# Side-chain replacements in an antibody Fv against a DUF6616 family protein

The target is a DUF6616 family protein from an unclassified Methylobacterium: MSHYLIELYTAKPAWLALSQDEREHFLSAIDSAMPLLSKAGVEPMTFGRVDPSQRHPASHSFYAVWRCRDEAALEALVSGIAQSGWHDHFDTINACGEGVGLIDHLSQLGDLA

The starting Fv, numbered sequentially along each chain: VH: EVQLVQSGAEVKKPGASVKVSCKASGYSFSPLIMHWVRQAPGQGLEWMGRIFFPFDDTNYAQKFQGRVTMTRDTSISTAYMELSRLRSDDTAVYYCARINLDYWGQGTLVTVSS VL: QSVLTQPPSVSEAPRQRVTISCSGSSSNIGRLNIHWYQQLPGKAPKLLIYYANKRPAGVSDRFSGSKSGTSASLAISGLQSEDEADYYCAALDKSDGTVVFGGGTKLTVL

In silico complex, binder last:
Amino acid sequence: MSHYLIELYTAKPAWLALSQDEREHFLSAIDSAMPLLSKAGVEPMTFGRVDPSQRHPASHSFYAVWRCRDEAALEALVSGIAQSGWHDHFDTINACGEGVGLIDHLSQLGDLA
Amino acid sequence: EVQLVQSGAEVKKPGASVKVSCKASGYSFSPLIMHWVRQAPGQGLEWMGRIFFPFDDTNYAQKFQGRVTMTRDTSISTAYMELSRLRSDDTAVYYCARINLDYWGQGTLVTVSS
Amino acid sequence: QSVLTQPPSVSEAPRQRVTISCSGSSSNIGRLNIHWYQQLPGKAPKLLIYYANKRPAGVSDRFSGSKSGTSASLAISGLQSEDEADYYCAALDKSDGTVVFGGGTKLTVL
């Protein structure tokens, strides 16, 4: 079953203090890891800015959605993000787990004790 | 800042194996990709292969396929390169380098002589 | 086989400009990420230029890179004696994480 990682994040002062060249250098390292993550079963689905004008908005500036082939791919992705130094530059919260379809999800909600 | 510290020089006989370690240290640092590159005395740089830390995925240069094994221990941010069935022409300085080869270890001299 | 060809040596006077070439093919230079490395005598290589023309933090703007067709170039202006080193181009294939180095160029500052 596919597993998913949803990230919400905001740049820290440490990121904002970097020059454009330093930011490009850091981002190029992430870019270099992406094909190998894909080989491991990690798919980048979508990324964007949080729209603060919507109801119940997150306080974070950005979001990312990732699909992973299995639990091992999810663990590799989460570990890889941590190992990259990402969290020194971005305050991030994660939601992750096994995905299900909408009908099965409604059953999960209905069956809550 | 970022440092890659390699194990010390080694002297080996032909037919033996050698295992070189490379420990990453610095602020919030762990390698995502570790490359191994060697340089025989007076010669150029020769890429040997790389390991991807998050998934333990490897890719070796064809010349070393069957003789090289690259491993990692993510808990101590350390990569290893083992080269077996050593020959005299394996005498070289062996370097580790992370990701886009942006940071390099200090090198480990391996001498193969009878 | 992917081959990157560099001149074995170049020399130039102090404060002048030198260019080091890296010749390849459409399958390597034309397609892949090209980087340049400086190796001072007895030292590990150091990244000078990545993605053909970008400098990492701490590298002097006297170093510049370019790429055109099947060739890449490293230029060093305002030559200093401490620039005497070996210089390598490299082609990085990010799709599988493989690397090919050029044969290296020894720079002498006369």
């Amino acid at each position: 079953m596919s597993h998913y990682l949803i990230e919400l994040y905001t740049a820290k002062p440490a990121w904002l203090a970097l020059s454009q060249d330093e930011r490009e250098h850091f981002l190029s390292a992430i870019d270099s890891a992406m094909p190998l993550l894909s080989k491991a079963g990690v798919e980048p689905m979508t990324f964007g800015r949080v729209d603060p004008s919507q109801r119940h908005p997150a306080s974070h500036s950005f979001y990312a959605v990732w699909r992973c082939r299995d639990e091992a791919a999810l663990e590799a992705l989460v570990s890889g993000i941590a190992q990259s130094g990402w969290h020194d530059h971005f305050d991030t919260i994660n939601a992750c787990g096994e995905g299900v379809g909408l009908i099965d999800h409604l059953s999960q909600l209905g069956d809550l004790a | 800042e970022v440092q890659l510290v390699q194990s010390g020089a080694e002297v080996k006989k032909p037919g033996a194996s050698v295992k070189v370690s490379c420990k990453a240290s610095g602020y919030s640092f762990s390698p995502l990709i570790m490359h191994w590159v060697r340089q025989a005395p007076g010669q150029g740089l020769e890429w040997m292969g790389r390991i991807f830390f998050p998934f333990d995925d490897t890719n070796y240069a064809q010349k070393f396929q069957g003789r090289v094994t690259m491993t990692r221990d993510t808990s101590i941010s350390t990569a290893y390169m083992e080269l077996s069935r050593l020959r005299s022409d394996d005498t070289a300085v062996y370097y580790c380098a992370r990701i886009n080869l942006d940071y390099w270890g200090q090198g480990t001299l391996v001498t193969v002589s009878s | 086989q992917s081959v990157l060809t560099q001149p074995p040596s170049v020399s130039e006077a102090p404060r002048q400009r030198v260019t080091i070439s890296c010749s390849g093919s459409s399958s390597n230079i034309g397609r892949l990420n090209i980087h340049w490395y400086q190796q001072l005598p007895g030292k590990a290589p150091k990244l000078l230029i990545y993605y053909a023309n970008k400098r990492p933090a701490g590298v002097s703007d006297r170093f510049s890179g370019s790429k055109s067709g099947t060739s890449a170039s490293l230029a060093i202006s305002g030559l200093q004696s401490e620039d005497e080193a070996d210089y390598y181009c490299a082609a990085l294939d990010k799709s599988d994480g493989t690397v090919v180095f050029g044969g290296g160029t020894k720079l002498t500052v006369l």

Every structure and binding outcome here is a prediction from a modeled interface, not a measurement.

## Design 1: heavy 52

The replacement is F to I at heavy position 52, in CDR-H2, where the ring rests against target L36 and L37. This variant is expected to show much weaker binding than the starting Fv, which serves as the reference. No reliable bound pose emerges. A smaller, beta-branched side chain probably cannot cover those leucines as the ring does.

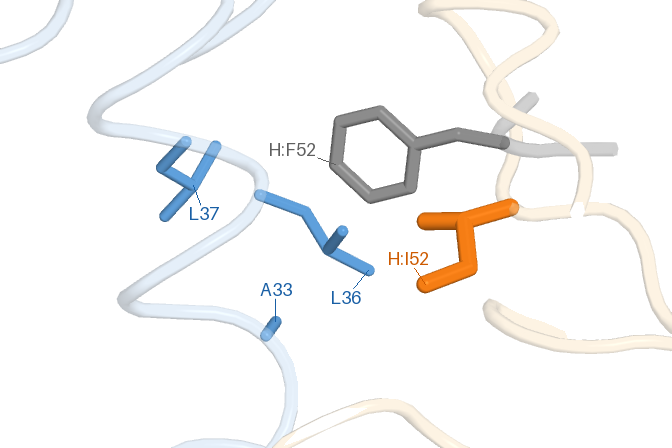
F to I at heavy position 52 beside target A33, L36 and L37, with the old side chain gray, the new one orange and target residues blue. Only one of the repeated predictions is pictured each time, with dashes for its possible hydrogen bonds; the discussion ignores those that don't recur across predictions.

## Design 2: heavy 31, 50 and 52

The heavy chain takes P to F at position 31, R to K at 50 and F to Y at 52. Heavy P31 grazes target Q83, while heavy R50 and F52 both lean on target L36. Introducing these replacements is predicted to lower binding sharply. The complex becomes uncertain. A hydroxyl may sit poorly among the target's leucines, but no single replacement can be blamed.

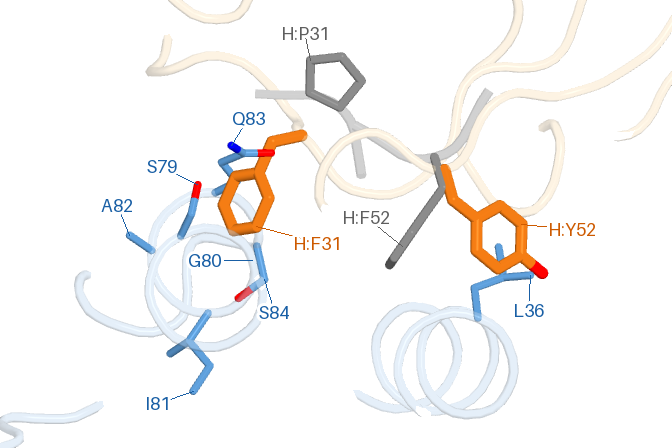
F to Y at heavy 52 and P to F at heavy 31, overlaid on the reference pose near target L36 and Q83.

## Design 3: heavy 28, light 54 and 96

This design combines S to L at heavy position 28, K to R at light 54 and D to L at light 96. The old residues respectively hydrogen-bond to target D88, form a salt bridge with target E24 and brush target L36. Applied to this binder, the set is predicted to be detrimental. Its contacts cannot be placed reliably, though leucine lacks the hydroxyl that serine offers target D88.

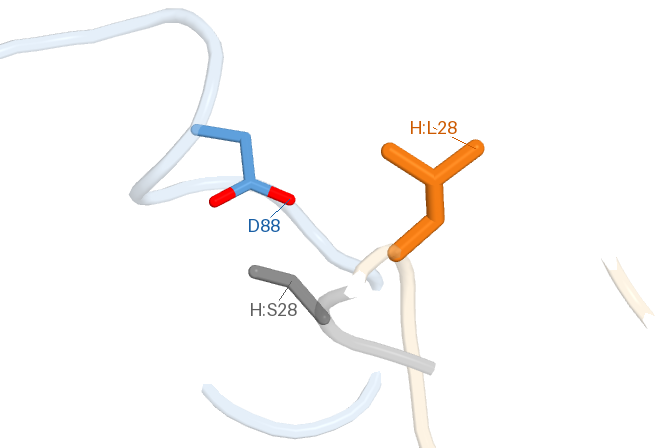
S to L at heavy 28, overlaid on the reference pose beside target D88.

## Design 4: light 97

In CDR-L3, G to L at light position 97 replaces a residue that only skims target L36. The modeled binder now binds the target more readily, and it becomes the reference.

The leucine settles against target S32, while heavy I33 picks up target A33 and light Y50 picks up target S28. Heavy N100 loses its hydrogen bond to target S32, and light K94 its salt bridge to target D31. Added packing along this helix apparently outweighs those polar losses.

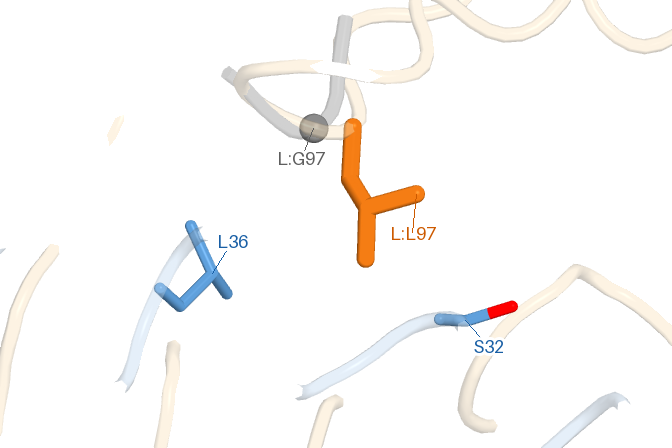
G to L at light 97, with target S32 and L36.

## Design 5: heavy 30, 32 and 53

The heavy replacements are S to T at position 30, L to K at 32 and F to L at 53. All three old residues meet target Q83: serine through hydrogen bonds, leucine through packing that extends to target G80, and phenylalanine only faintly. The variant is computed to be a far weaker binder than the reference, with no dependable pose. Burying lysine's charge is a plausible cause, though it is not tested alone.

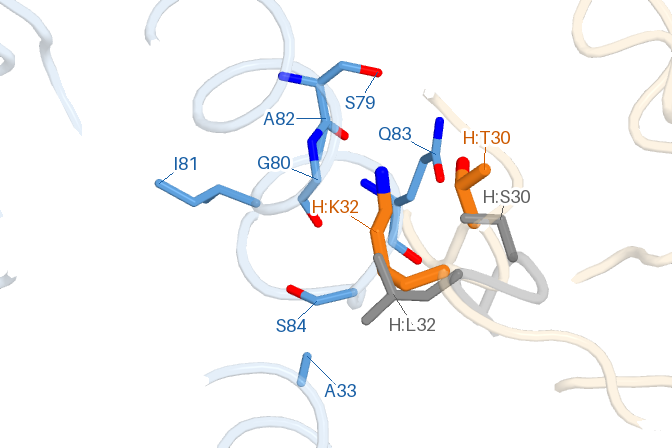
L to K at heavy 32 and S to T at heavy 30, overlaid on the reference pose near target G80, Q83 and S84.

## Design 6: heavy 28

S to A at heavy position 28 changes the CDR-H1 serine that hydrogen-bonds to target D88. This variant is expected to show much weaker binding than the reference.

Alanine hardly reaches the aspartate. Heavy I33 and F55 also lose packing on target A33 and A73 respectively, although light L97 gains target L36. Since only a hydroxyl is removed, its bond to the carboxylate looks like an anchor.

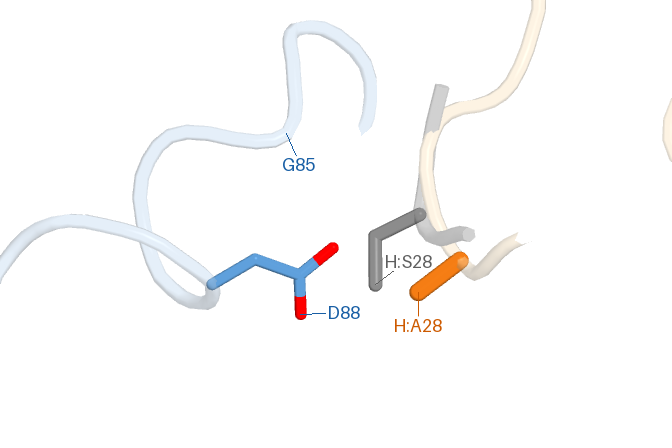
S to A at heavy 28, with target G85 and D88.

## Design 7: light 97

Next is L to T at light position 97, where leucine lies against target S32. Introducing threonine is predicted to lower binding greatly, and the pose becomes unreliable. Like the original glycine, threonine probably lacks the nonpolar reach this spot needs.

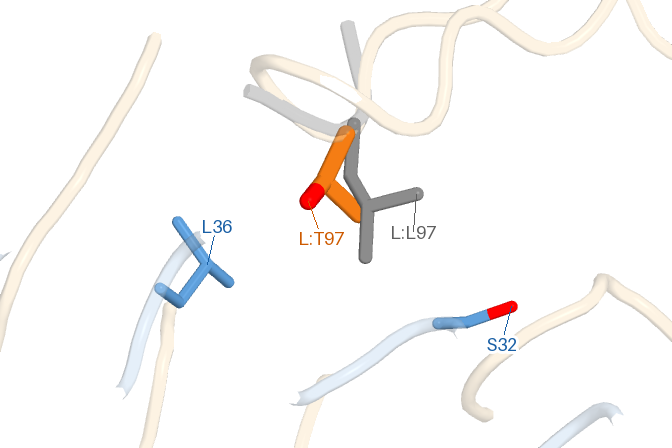
L to T at light 97, with target S32 and L36.

## Design 8: heavy 27, light 50 and 96

Here Y to F at heavy position 27 joins Y to H at light 50 and D to E at light 96. Light Y50, a framework residue, contacts target H25 and S28 and hydrogen-bonds to the H25 backbone. Heavy Y27 grazes target D88, and light D96 grazes target L36. Applied together, the replacements are predicted to be detrimental to binding.

Neither new ring keeps a steady contact, and heavy S30 loses a backbone hydrogen bond to target Q83. Light E96 forms a salt bridge with target K39 and heavy R98 engages target H25, but these gains seem insufficient.

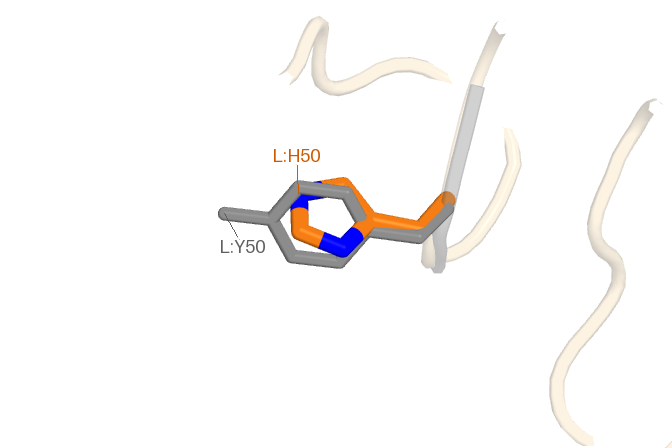
Y to H at light 50, with the old binder overlaid on the new pose and no target residue close enough to draw.

## Design 9: light 30

G to R at light position 30 alters a CDR-L1 residue with no lasting target contact. In the prediction, the binder now binds less readily. Arginine makes no steady contact either, while heavy L32 and light L97 gain packing on target A33 and L36 respectively. The contacts do not explain the decline.

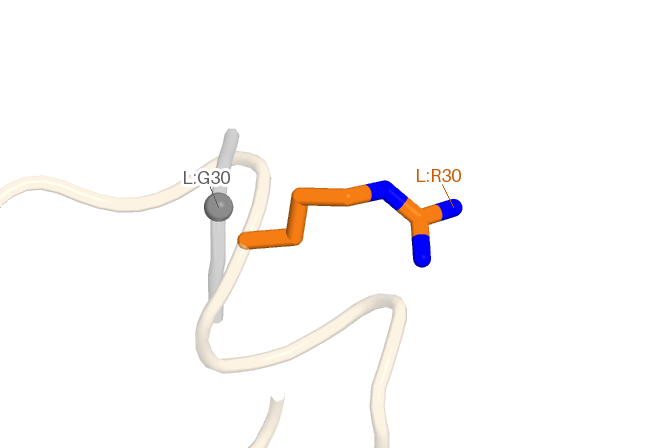
G to R at light 30, with no target residue close enough to draw.

## Design 10: heavy 54

P to R at heavy position 54 replaces a CDR-H2 proline nestled against target A76 and G80. This variant is modeled as a far weaker binder than the reference and finds no convincing pose. Those small target residues likely allow a close approach that leaves arginine no room, and proline may also shape the loop.

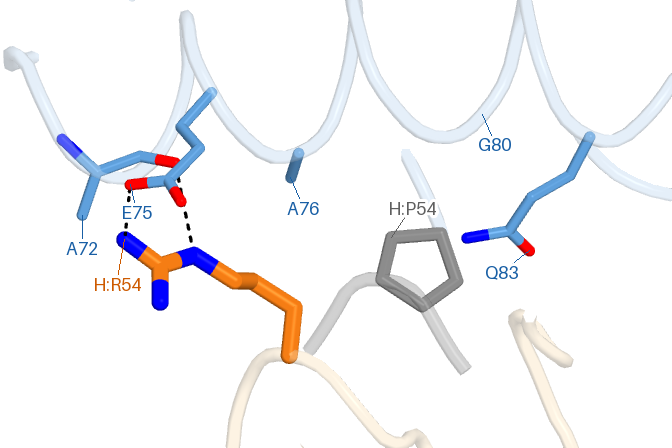
P to R at heavy 54, with target E75, A76, G80 and Q83.

## Design 11: heavy 57

D to N at heavy position 57 changes the salt-bridge partner of target K39. The variant is expected to show much weaker binding than the reference. Its bound geometry is unresolved, but asparagine is nearly the same size as aspartate, which points to the lost negative charge.

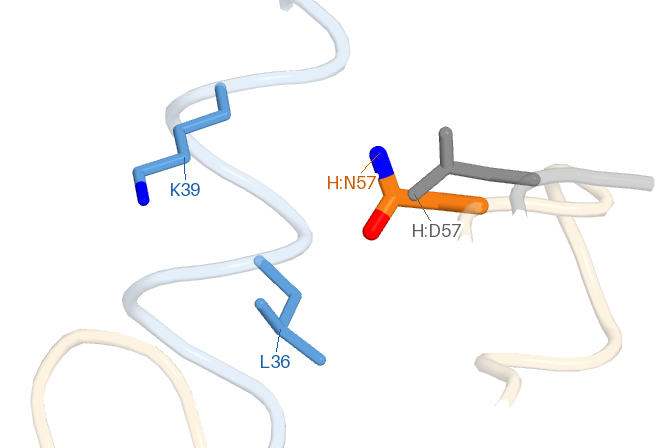
D to N at heavy 57, with target L36 and K39.

## Design 12: heavy 28 and 52, light 97

This design has S to Y at heavy position 28, F to Y at heavy 52 and L to V at light 97. The old residues contact target D88, the L36 and L37 pair, and S32, respectively. Introducing all three is predicted to lower binding steeply, leaving no trustworthy pose. Each position is sensitive to other single replacements, so any could contribute.

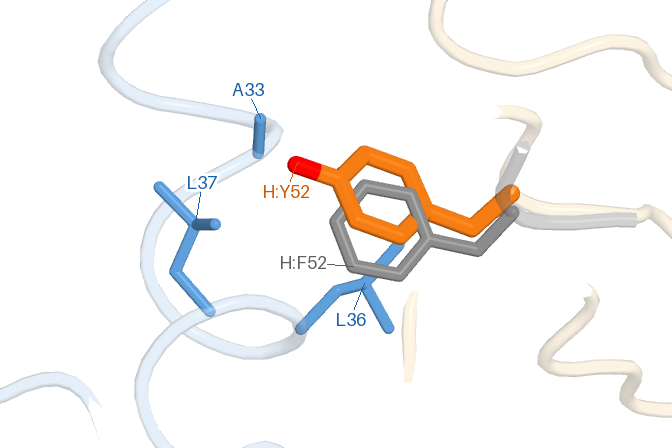
F to Y at heavy 52, with target A33, L36 and L37.

## Design 13: light 50

Y to H at light position 50 now comes alone, replacing the tyrosine against target H25 and S28. Applied to this binder, it is predicted to be strongly detrimental, and no clear pose forms. Histidine is probably too short to reproduce the hydroxyl's bond to the target backbone. The milder loss in design 8 suggests that the other replacements there partly compensate.

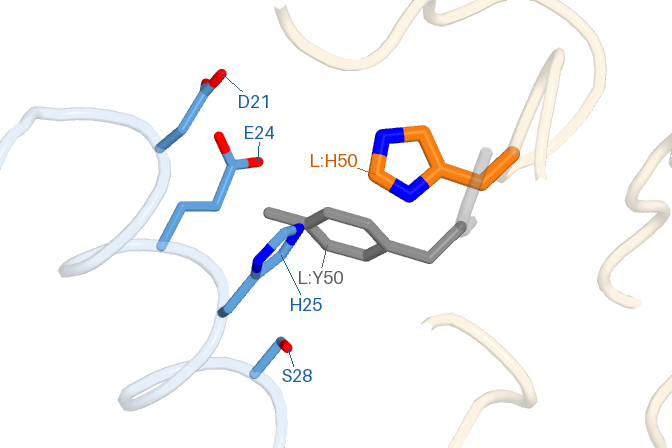
Y to H at light 50, with target D21, E24, H25 and S28.

## Design 14: heavy 32

L to P at heavy position 32 replaces the leucine lying across target G80 and Q83. The modeled binder now binds far less readily, and its placement is uncertain. Proline offers less nonpolar reach and may distort CDR-H1. Together with the lysine in design 5, this suggests a need for a leucine-like side chain.

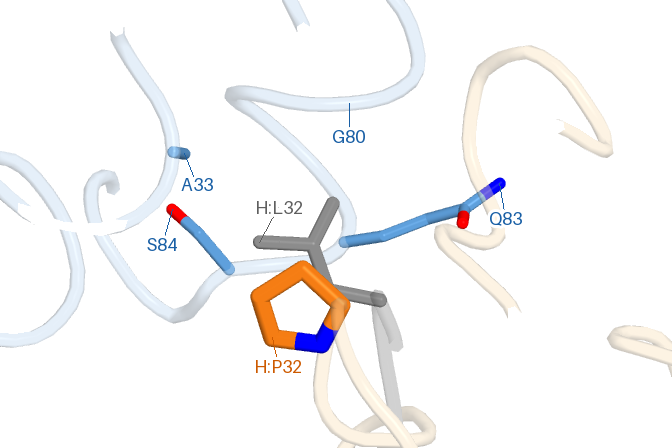
L to P at heavy 32, with target A33, G80, Q83 and S84.

## Design 15: heavy 52 and 103, light 94

F to I at heavy position 52 returns, with Y to D at heavy 103 and K to V at light 94. Heavy F52 covers target L36 and L37, heavy Y103 rests on target H25, and light K94 brushes target P35. The variant is predicted to be a much weaker binder than the reference, without a settled pose. Given design 1, the isoleucine could be enough to explain this.

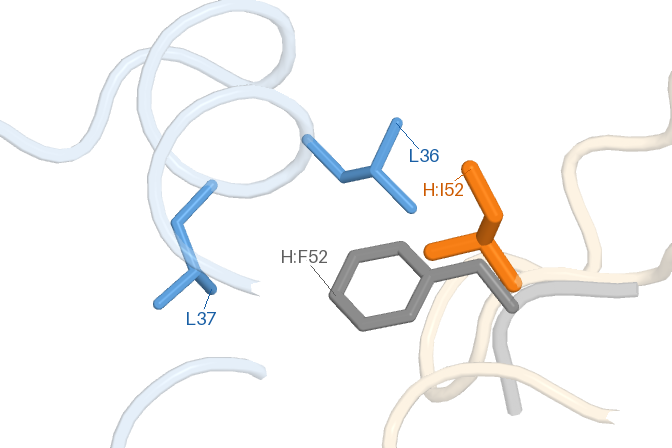
F to I at heavy 52, overlaid on the reference pose beside target L36 and L37.

## Design 16: heavy 100

In CDR-H3, N to I at heavy position 100 replaces a residue that only skims target S28, A29 and S32. This variant is expected to show stronger binding than the reference and takes its place, retaining light L97.

Isoleucine merely grazes target H25 and S32, and heavy F29 loses packing on target F26, so the contacts do not explain the gain. Perhaps asparagine, without its earlier hydrogen bond, is costly to shield from water.

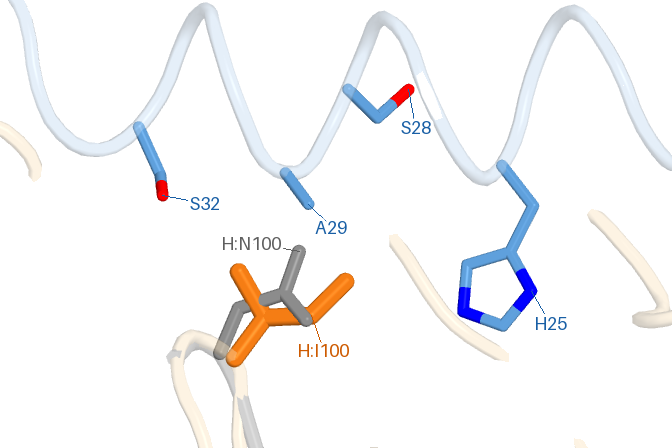
N to I at heavy 100, with target H25, S28, A29 and S32.

## Design 17: heavy 55, light 56 and 95

The replacements are F to T at heavy position 55, P to L at light 56 and S to E at light 95. Heavy F55 lies over target A40, A73 and A76. Light P56 brushes target H25, and light S95 brushes target P35 and L36. With all three, the binder is predicted to bind more readily and becomes the reference.

Light L56 presses against target H25, while heavy T55 and light E95 make only glancing contacts. Heavy L32 gains target A33, and heavy D57 re-forms its salt bridge with target K39. These gains may offset the lost ring, but no replacement can be credited alone.

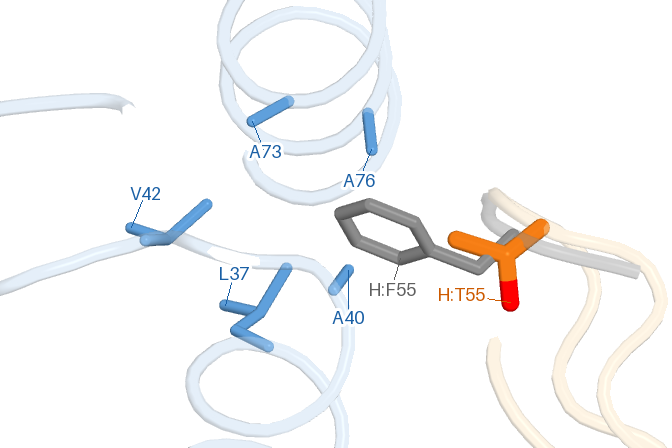
F to T at heavy 55, with target A40, A73 and A76.

## Design 18: heavy 31 and 33, light 33

This design combines P to I at heavy position 31, I to L at heavy 33 and N to H at light 33. Of the old residues, only heavy I33 has steady contacts, with target A33 and L36. In predicted binding, the variant is about the same as the reference, which is kept.

Heavy I31 grazes target Q83, heavy L33 grazes target L36, and light H33 has no steady partner. Heavy F29 also loses target S84. The contacts do not show why the thinner packing is tolerated.

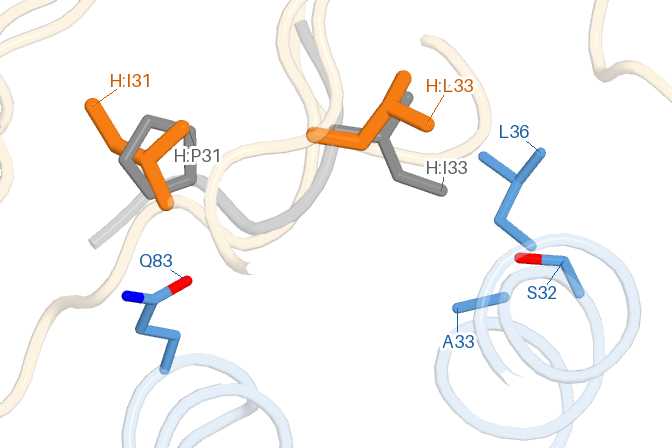
I to L at heavy 33 and P to I at heavy 31, with target S32, A33, L36 and Q83.

## What the target wants from a binder

The best overall is design 17, predicted to bind far better than the start and modeled with a confident interface. It carries heavy T55 and I100 with light L56, E95 and L97: VH: EVQLVQSGAEVKKPGASVKVSCKASGYSFSPLIMHWVRQAPGQGLEWMGRIFFPTDDTNYAQKFQGRVTMTRDTSISTAYMELSRLRSDDTAVYYCARIILDYWGQGTLVTVSS VL: QSVLTQPPSVSEAPRQRVTISCSGSSSNIGRLNIHWYQQLPGKAPKLLIYYANKRLAGVSDRFSGSKSGTSASLAISGLQSEDEADYYCAALDKEDLTVVFGGGTKLTVL

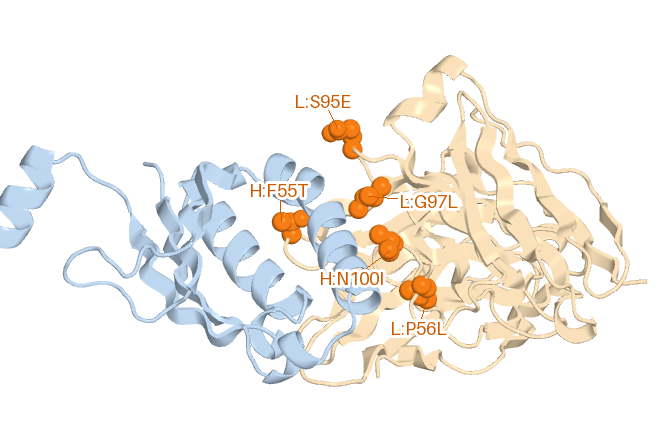
The final complex, with the target pale blue, the binder pale orange and side chains that differ from the start as orange spheres.

The predictions favor closely fitted nonpolar side chains on this mostly helical site: phenylalanine at heavy 52 against target L36 and L37, leucine at heavy 32 and proline at heavy 54 around target G80, and leucine at light 97 near target S32 and L36. They also prefer isoleucine to asparagine at heavy 100.

Around that core, they favor specific polar partners: serine at heavy 28 for target D88, a negative charge at heavy 57 for target K39, and tyrosine at light 50 for the backbone of target H25. Heavy D102, heavy Y103 and light L56 also meet that histidine, though none is tested alone.

The predictions argue against stripping those hydroxyls or that charge, shrinking the side chains at heavy 32, heavy 52 or light 97, and placing long, positively charged residues beside target G80. Even conservative-looking replacements at the polar anchors carry large predicted costs.